Reading a minibinder's interface with a CHRD domain protein

The target is a CHRD domain-containing protein from Armatimonadota, possibly one domain of a longer chain. Its site combines a greasy N-terminal helix with nearby loops rich in proline, glycine and other nonpolar residues.

Target sequence: MKSLYKHIGLLIGTAFFVGSTQAVLYTFSDPIDGLQEVPPNASPGSGTAFGTYDSSTMTLSIGTSASGLLGPVTAAHIHGPAVPGVSAGVVFPLSGATGSTSYSSADVFVLTPTHEAAFLGGLWYVNIHSSVFPGGEIRGQLHPVPVPEPGTMVALLLGAGIAARRRRK

The starting binder has 78 residues and meets the site with two helices: QQPQPDDDDDASEFRAFKAFMRRRAQKIVKKLRGDKPLTKADLLALLIYREMQRTDPDSYEERQRRMRDEFRAYLAAQ

Here is the predicted structure of the unmutated complex.
């Protein structure tokens, strides 16, 4: 019972701390694979969606890098809003070249407030489509995290110290 | 023999909490699709859910392993 409450308490405490800081910059680096697809598949294709978000300019910079797909890429998009395991419509197309079993892109998007809420809430995903899986071969849910300010780093270290002290029992 | 389910229930309770937060996030998705404003409680719920996804020790890698194992078992049963 203590282990469960400690995990939930840490999750809530971290969420409150993050929500109470006024982070301007966020970063993300998230896997793209077939198990995240709807339905999940066993594609050997894999990749990473990565980048930064600047909330003061509402500007998302996103790159993707993927390889080993079963078929040539036909399209890639950002989709949302959806939780993992649920499909959603296209938000933005990604600009990478198609026709290979690998894929790379680099894009910059300006978000609306509704976009920002969905993206920062973890409700956006990258989807790479291929000729073998026209509905999508590999998927990556995006999880942006704030770039810590100095005061944020001190608070996170204090929180970790409290959790570590409780683990000694 | 009867089980004594004291400590084994921790994993079950955490799975229930994850399911609750997922259902909460799905309601928020419906609000976003309907262009409805989010409350402070909605924003907090999204932050908790996002942090849960980022830090889940039974993460996507474990589900990937299970699916591969199930697919191999299906092939072996043919």
């Amino acid at each position: 019972m203590k282990s469960l409450y400690k995990h939930i308490g840490l999750l809530i405490g971290t969420a409150f701390f993050v929500g109470s800081t006024q982070a301007v910059l966020y970063t993300f680096s998230d896997p793209i694979d077939g198990l995240q697809e709807v339905p999940p598949n066993a594609s050997p294709g894999s990749g990473t969606a990565f980048g930064t978000y600047d909330s003061s300019t509402m500007t998302l910079s996103i790159g993707t890098s993927a390889s080993g797909l079963l078929g040539p890429v036909t399209a890639a998009h950002i989709h949302g809003p959806a939780v993992p395991g649920v499909s959603a419509g296209v938000v933005f197309p990604l600009s990478g070249a198609t026709g290979s079993t690998s894929y790379s892109s680099a894009d910059v998007f300006v978000l609306t407030p509704t976009h920002e809420a969905a993206f920062l809430g973890g409700l956006w995903y990258v989807n790479i489509h291929s000729s073998v899986f026209p509905g999508g071969e590999i998927r990556g849910q995006l999880h942006p995290v704030p770039v810590p300010e100095p005061g944020t780093m001190v608070a996170l270290l204090l929180g970790a110290g409290i959790a570590a002290r409780r683990r000694r029992k | 023999q009867q089980p004594q389910p004291d400590d084994d229930d921790d994993a079950s309770e955490f799975r229930a909490f994850k399911a609750f937060m997922r259902r909460r996030a799905q309601k928020i998705v419906k609000k976003l699709r309907g262009d409805k404003p989010l409350t402070k409680a909605d924003l907090l719920a999204l932050l908790i859910y996002r942090e849960m996804q980022r830090t889940d020790p039974d993460s996507y890698e474990e589900r990937q392993r299970r699916m591969r194992d199930e697919f191999r078992a299906y092939l072996a049963a043919q």

Nothing here is measured; every structure and outcome is a computed prediction. Each design is compared with the reference, the best design up to that point. Mutated residues belong to the binder, and the residues they touch belong to the target.

Imagine a design with Arg33 to Asn in helix 1 and Tyr49 to Phe in helix 2. Arg33 hydrogen-bonds to the Pro81 backbone, and Tyr49 rests on Val83. How would its affinity compare?

Result: Higher predicted affinity, making this the reference. Asn33 touches Pro81 without the hydrogen bond, while Phe49 covers both Val83 and Pro84. Shedding a hydroxyl may suit this nonpolar patch, though either mutation could be responsible.

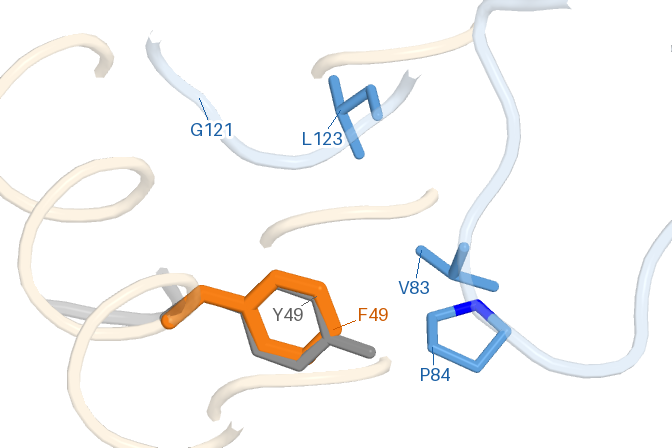
Tyr49 to Phe near target Val83 and Pro84, with the old side chain gray, the new one orange and target residues blue. These views use one predicted model apiece and draw its polar contacts as dashes; the description keeps to bonds found in a majority of the models.

Arg22 in helix 1 lies against Val83 and hydrogen-bonds to the Pro84 backbone; Glu51 in helix 2 grazes Leu11. Would Arg22 to Glu with Glu51 to Gln be a step backward?

Result: Yes, predicted binding worsens. Gln51 reaches Thr14, but Glu22 only brushes the loop. Glutamate cannot donate arginine's hydrogen bond, which may explain the loss.

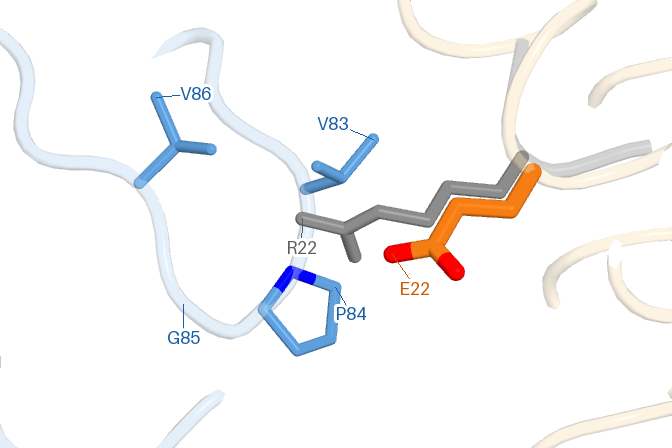
Arg22 to Glu beside target Val83 and Pro84.

Leu32 in helix 1 sits against Pro81 and Ala118, while Leu47 in helix 2 skims Ala15, Gly19 and Leu120. What do Leu32 to Phe and Leu47 to Phe do to affinity?

Result: They lower predicted affinity sharply. The binder has no reliable placement, so new contacts cannot be read. One or both rings may be too bulky.

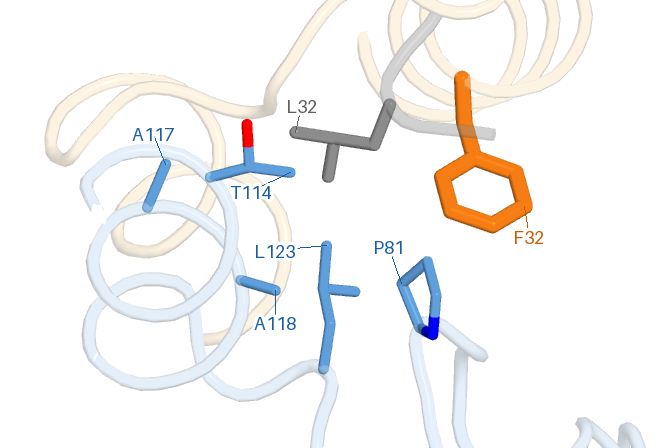
Leu32 to Phe, laid onto the earlier pose, near target Pro81 and Ala118.

Asp10 in helix 1 touches Leu4, and Met67 in helix 2 touches Leu35. Would Asp10 to Ser with Met67 to Tyr tighten or loosen the grip?

Result: Neither, by prediction. Ser10 just reaches Ser3, and Tyr67 finds no lasting partner, suggesting that the original contacts contribute little.

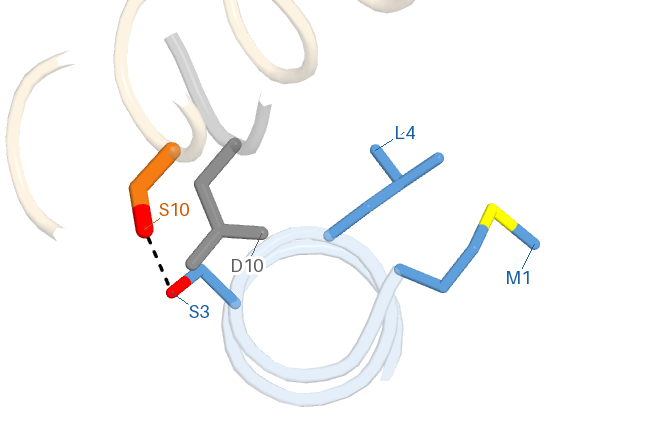
Asp10 to Ser near target Ser3 and Leu4.

Suppose the only mutation is Glu13 to Met, where helix 1 meets Leu4. How would affinity compare?

Result: Comparable predicted affinity. Met13 touches both Leu4 and Tyr5, but extra nonpolar contact at this end of the target helix apparently adds little.

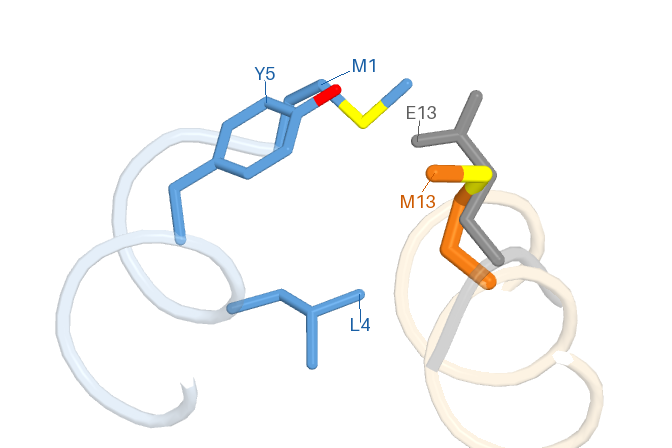
Glu13 to Met beside target Leu4 and Tyr5.

Would Leu47 to Tyr alone, replacing that light contact with Ala15, Gly19 and Leu120, be a step backward?

Result: No, the prediction is more like standing still. Tyr47 settles against Gly19 and Leu120 to no clear benefit. A ring can fit here, which casts suspicion on Phe32 in the earlier pair.

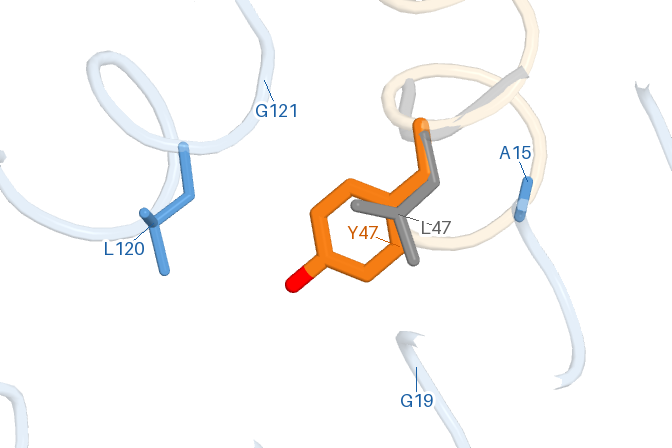
Leu47 to Tyr near target Gly19 and Leu120.

In helix 2, Leu44 contacts Ala15 and Phe16, and Leu46 contacts Gly121 and Leu123. What do Leu44 to Met and Leu46 to Ile do to affinity?

Result: They lower it in the model. Both keep their partners and some contacts appear elsewhere, but the binder's Arg22 and Gln26 let go of the loop at Val83. Altered side-chain shapes may nudge the helices, though the cause is not isolated.

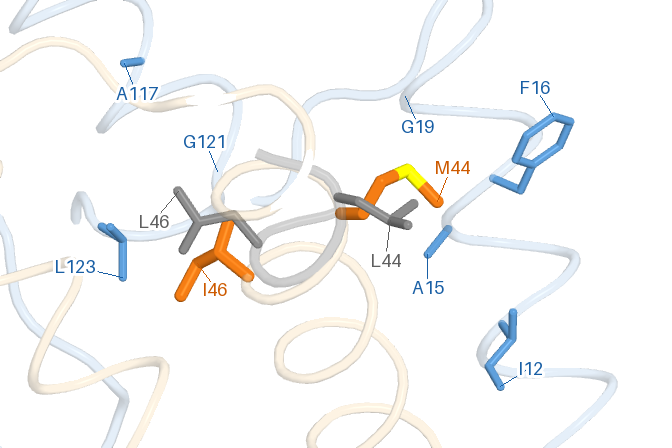
Leu44 to Met and Leu46 to Ile near target Ala15, Phe16, Gly121 and Leu123.

In helix 1, Phe14 leans on Leu4 and Ile8, and Val29 on Pro81 and Leu123. Would Phe14 to Tyr with Val29 to Pro tighten or loosen the grip?

Result: Loosen it greatly, the prediction says, leaving no trustworthy pose. Proline lacks the backbone NH that a helix relies on, so Pro29 is the likelier cause, although Tyr14 may contribute.

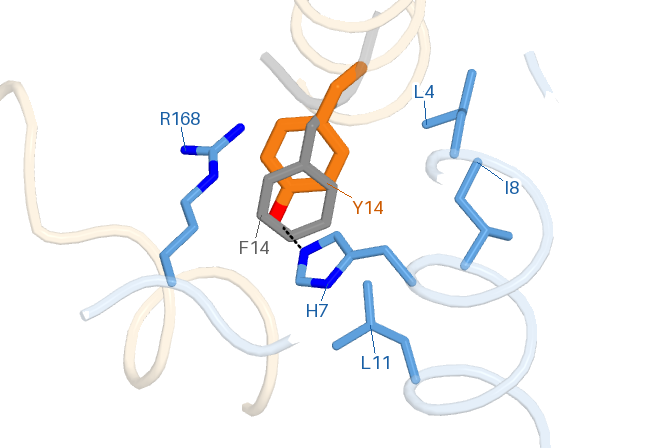
Phe14 to Tyr near target Leu4 and Ile8.

Picture Ile48 to Val with Gln64 to Met, both in helix 2, where Ile48 touches Ile12 and Gln64 touches Leu35. How would affinity compare?

Result: Predicted affinity is roughly unchanged. Val48 moves to Leu11 and Ala15, while Met64 holds no stable contact. The greasy target helix seems to offer interchangeable resting places.

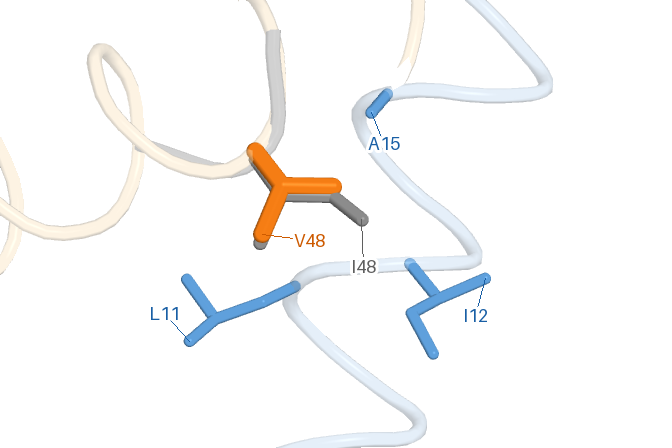
Ile48 to Val near target Leu11, Ile12 and Ala15.

Neither Pro57 nor Tyr60, in helix 2, has a persistent target contact in the reference. Would Pro57 to Arg with Tyr60 to Thr be a step backward?

Result: No, a predicted step forward, and the new reference. Arg57 forms a salt bridge with Asp30 and lies against Pro31, while Thr60 stays free. The pose shifts, and the binder's Gln53 gains a hydrogen bond to the Gly122 backbone. Charge pairing and proline removal could both help, but Thr60's share is unknown.

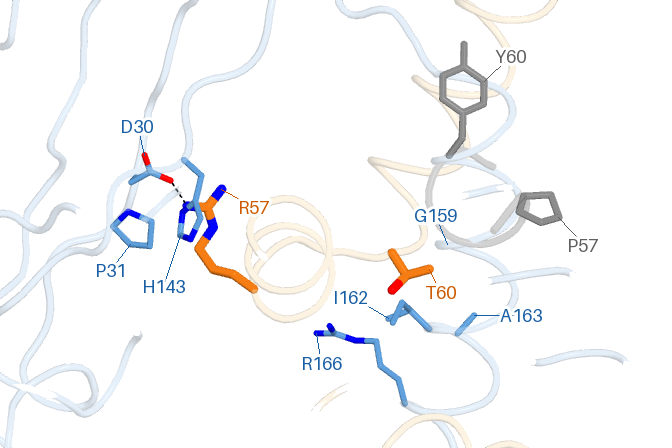
Pro57 to Arg and Tyr60 to Thr near target Asp30 and Pro31, with the old binder laid onto the new pose.

Lys18 in helix 1 and Asp56 in helix 2 also lack lasting partners. What do Lys18 to Asp and Asp56 to Gln do to affinity?

Result: They reduce computed affinity. Neither new residue engages the target, yet the pose moves and the binder's Gln53 loses its hydrogen bonds to Gly122 and His143. The effect appears indirect.

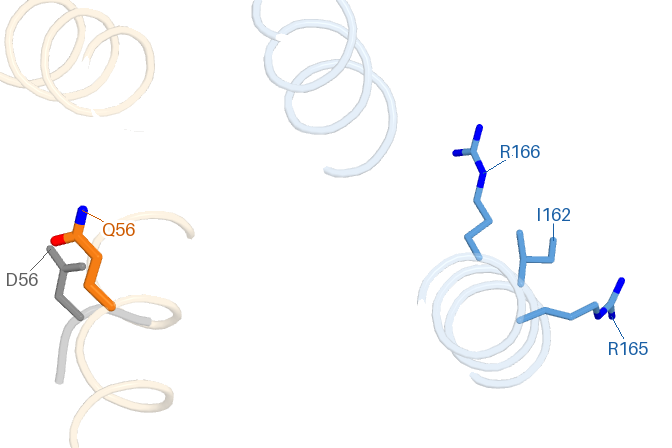
Asp56 to Gln near target Arg165 and Arg166.

Gln53 in helix 2 makes those two hydrogen bonds and touches Pro84, while Leu32 still meets Pro81 and Ala118. Would Leu32 to Phe with Gln53 to Met tighten or loosen the grip?

Result: The predicted grip is far looser, with no dependable pose. Phe32 again accompanies a collapse, but methionine cannot replace glutamine's hydrogen bonds, so both are suspects.

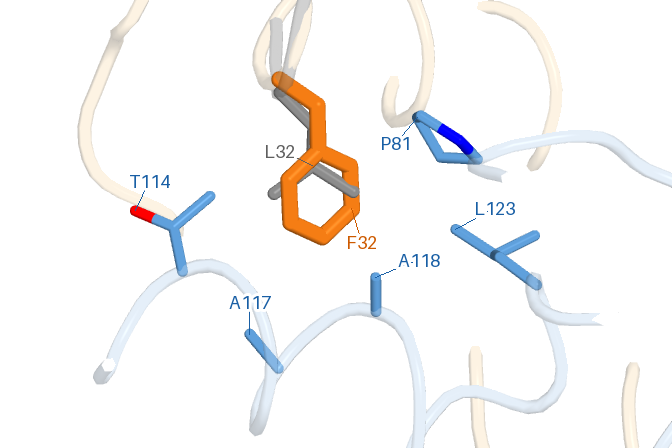
Leu32 to Phe near target Pro81, Ala118 and Leu123.

Consider Asp6 to Ser alone, at a helix 1 position with no regular target contact. How would affinity compare?

Result: About the same, as modelled. Ser6 is equally detached, so this charge probably matters little.

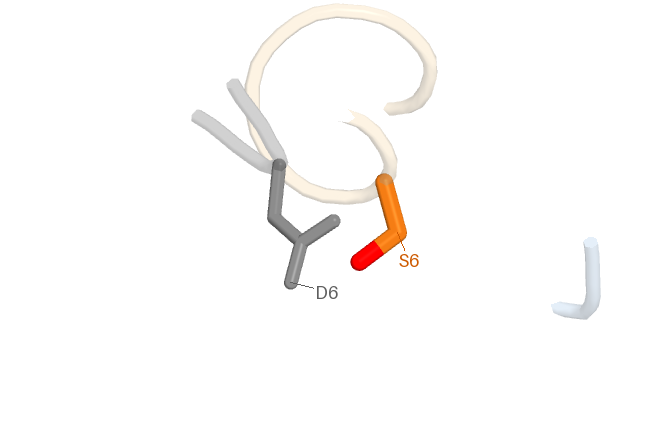
Asp6 to Ser, with no target residue close enough to draw.

Arg50 in helix 2 hydrogen-bonds to the backbones of Leu120 and Pro144 and lies along Gly121, Gly122 and His143. Would Arg50 to Asn be a step backward?

Result: No, predicted binding improves, and this design becomes the reference. Asn50 gives up the Leu120 bond but keeps the Pro144 bond and its contacts with the glycines and His143. The pose shifts, bringing the binder's Phe49 onto Leu123 as some contacts with the N-terminal helix fall away. A compact amide may let helix 2 seat better against the loops.

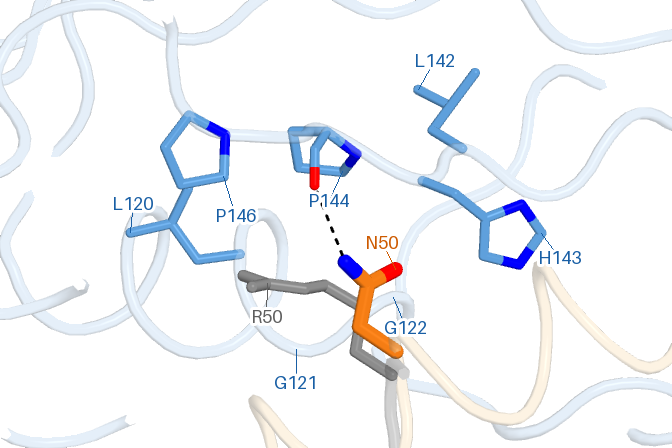
Arg50 to Asn near target Gly121, Gly122, His143 and Pro144.

Asp10 now touches Met1. What does Asp10 to Thr do to affinity?

Result: Nothing meaningful; predicted affinity holds steady. The pose shifts and Thr10 has no firm contact, again suggesting a dispensable position.

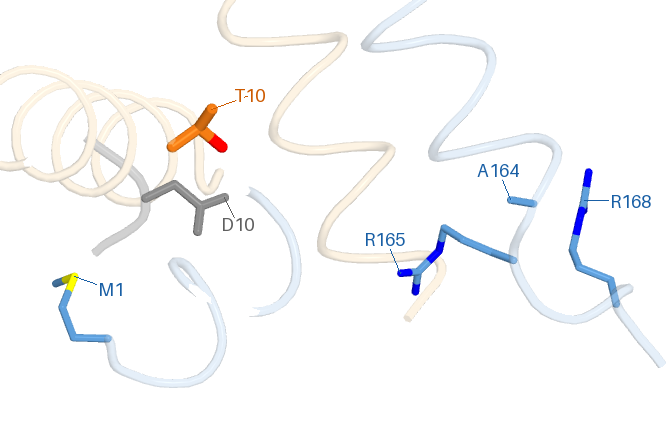
Asp10 to Thr near target Met1.

Leu32 remains against Pro81 and Ala118, and Glu70 in helix 2 has no consistent partner. Would Leu32 to Met with Glu70 to Gly tighten or loosen the grip?

Result: Likely neither, according to the model. In a shifted pose, Met32 adds Ala117 and Leu123, while Gly70 stays unengaged. Flexible methionine may adapt where a rigid ring cannot.

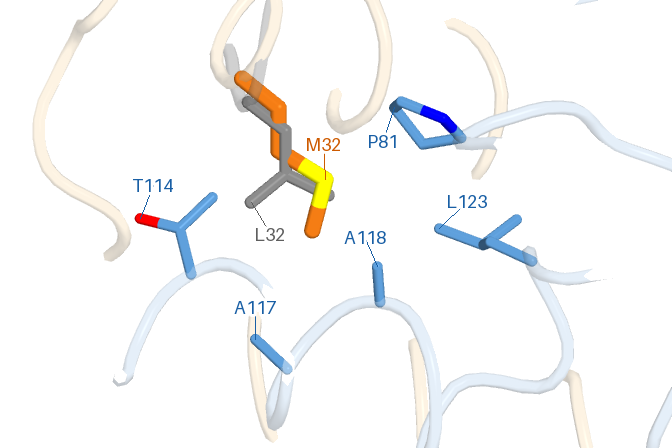
Leu32 to Met near target Pro81, Ala117, Ala118 and Leu123.

Imagine Ile48 to Ala with Asp58 to Gly, both in helix 2. Ile48 rests on Ile12, and Asp58 has no stable contact. How would affinity compare?

Result: Comparable predicted affinity. The pose moves, Ala48 merely grazes Leu11, and Gly58 remains free. Bulk at position 48 seems unnecessary.

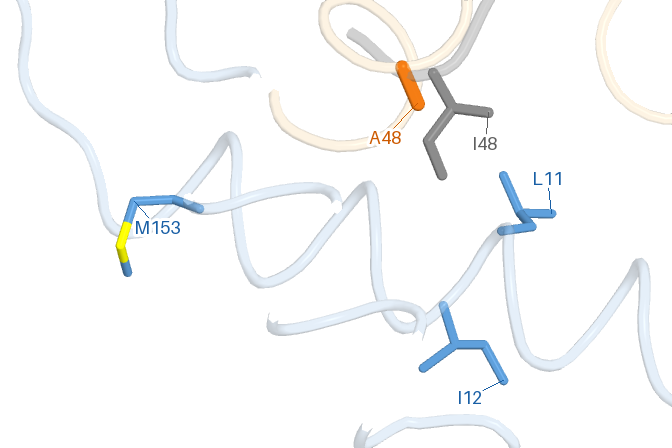
Ile48 to Ala near target Leu11 and Ile12.

The best design overall carries Arg33 to Asn, Tyr49 to Phe, Arg50 to Asn, Pro57 to Arg and Tyr60 to Thr. It is predicted to bind far better than the start, with a confidently modelled interface.

Final sequence: QQPQPDDDDDASEFRAFKAFMRRRAQKIVKKLNGDKPLTKADLLALLIFNEMQRTDRDSTEERQRRMRDEFRAYLAAQ

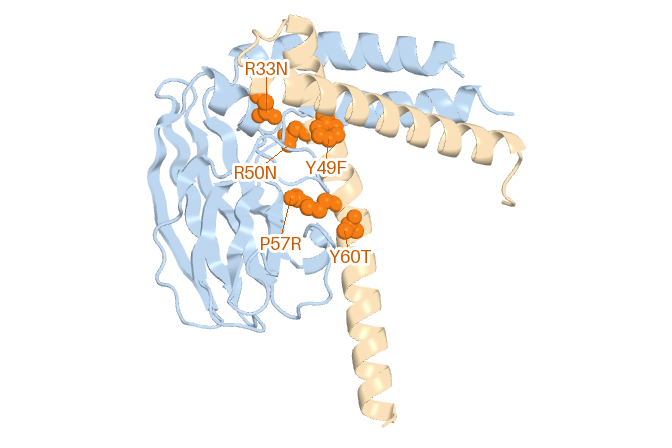
The final complex, with the target pale blue, the binder pale orange and side chains that differ from the start as orange spheres.

The predictions favor nonpolar binder side chains against the target's Pro81 to Pro84 and Ala118 to Leu123 stretches: Val29, Leu or Met at 32, Leu46 and Phe49. Around them, they favor hydrogen-bond donors, with Arg22 reaching the Pro84 backbone, compact Asn50 the Pro144 backbone, and Gln53 both Gly122 and His143. Arg57 supplies a positive charge opposite the target's Asp30. Of these preferences, only Asn50 is established by a lone mutation. Binder positions 6, 10, 13, 47, 48, 64 and 67 appear forgiving.

On the evidence of paired mutations, the predictions disfavor a ring at binder position 32, proline at 29, an acid at 22, and changes that unseat Arg22 or Gln53, even from a distance.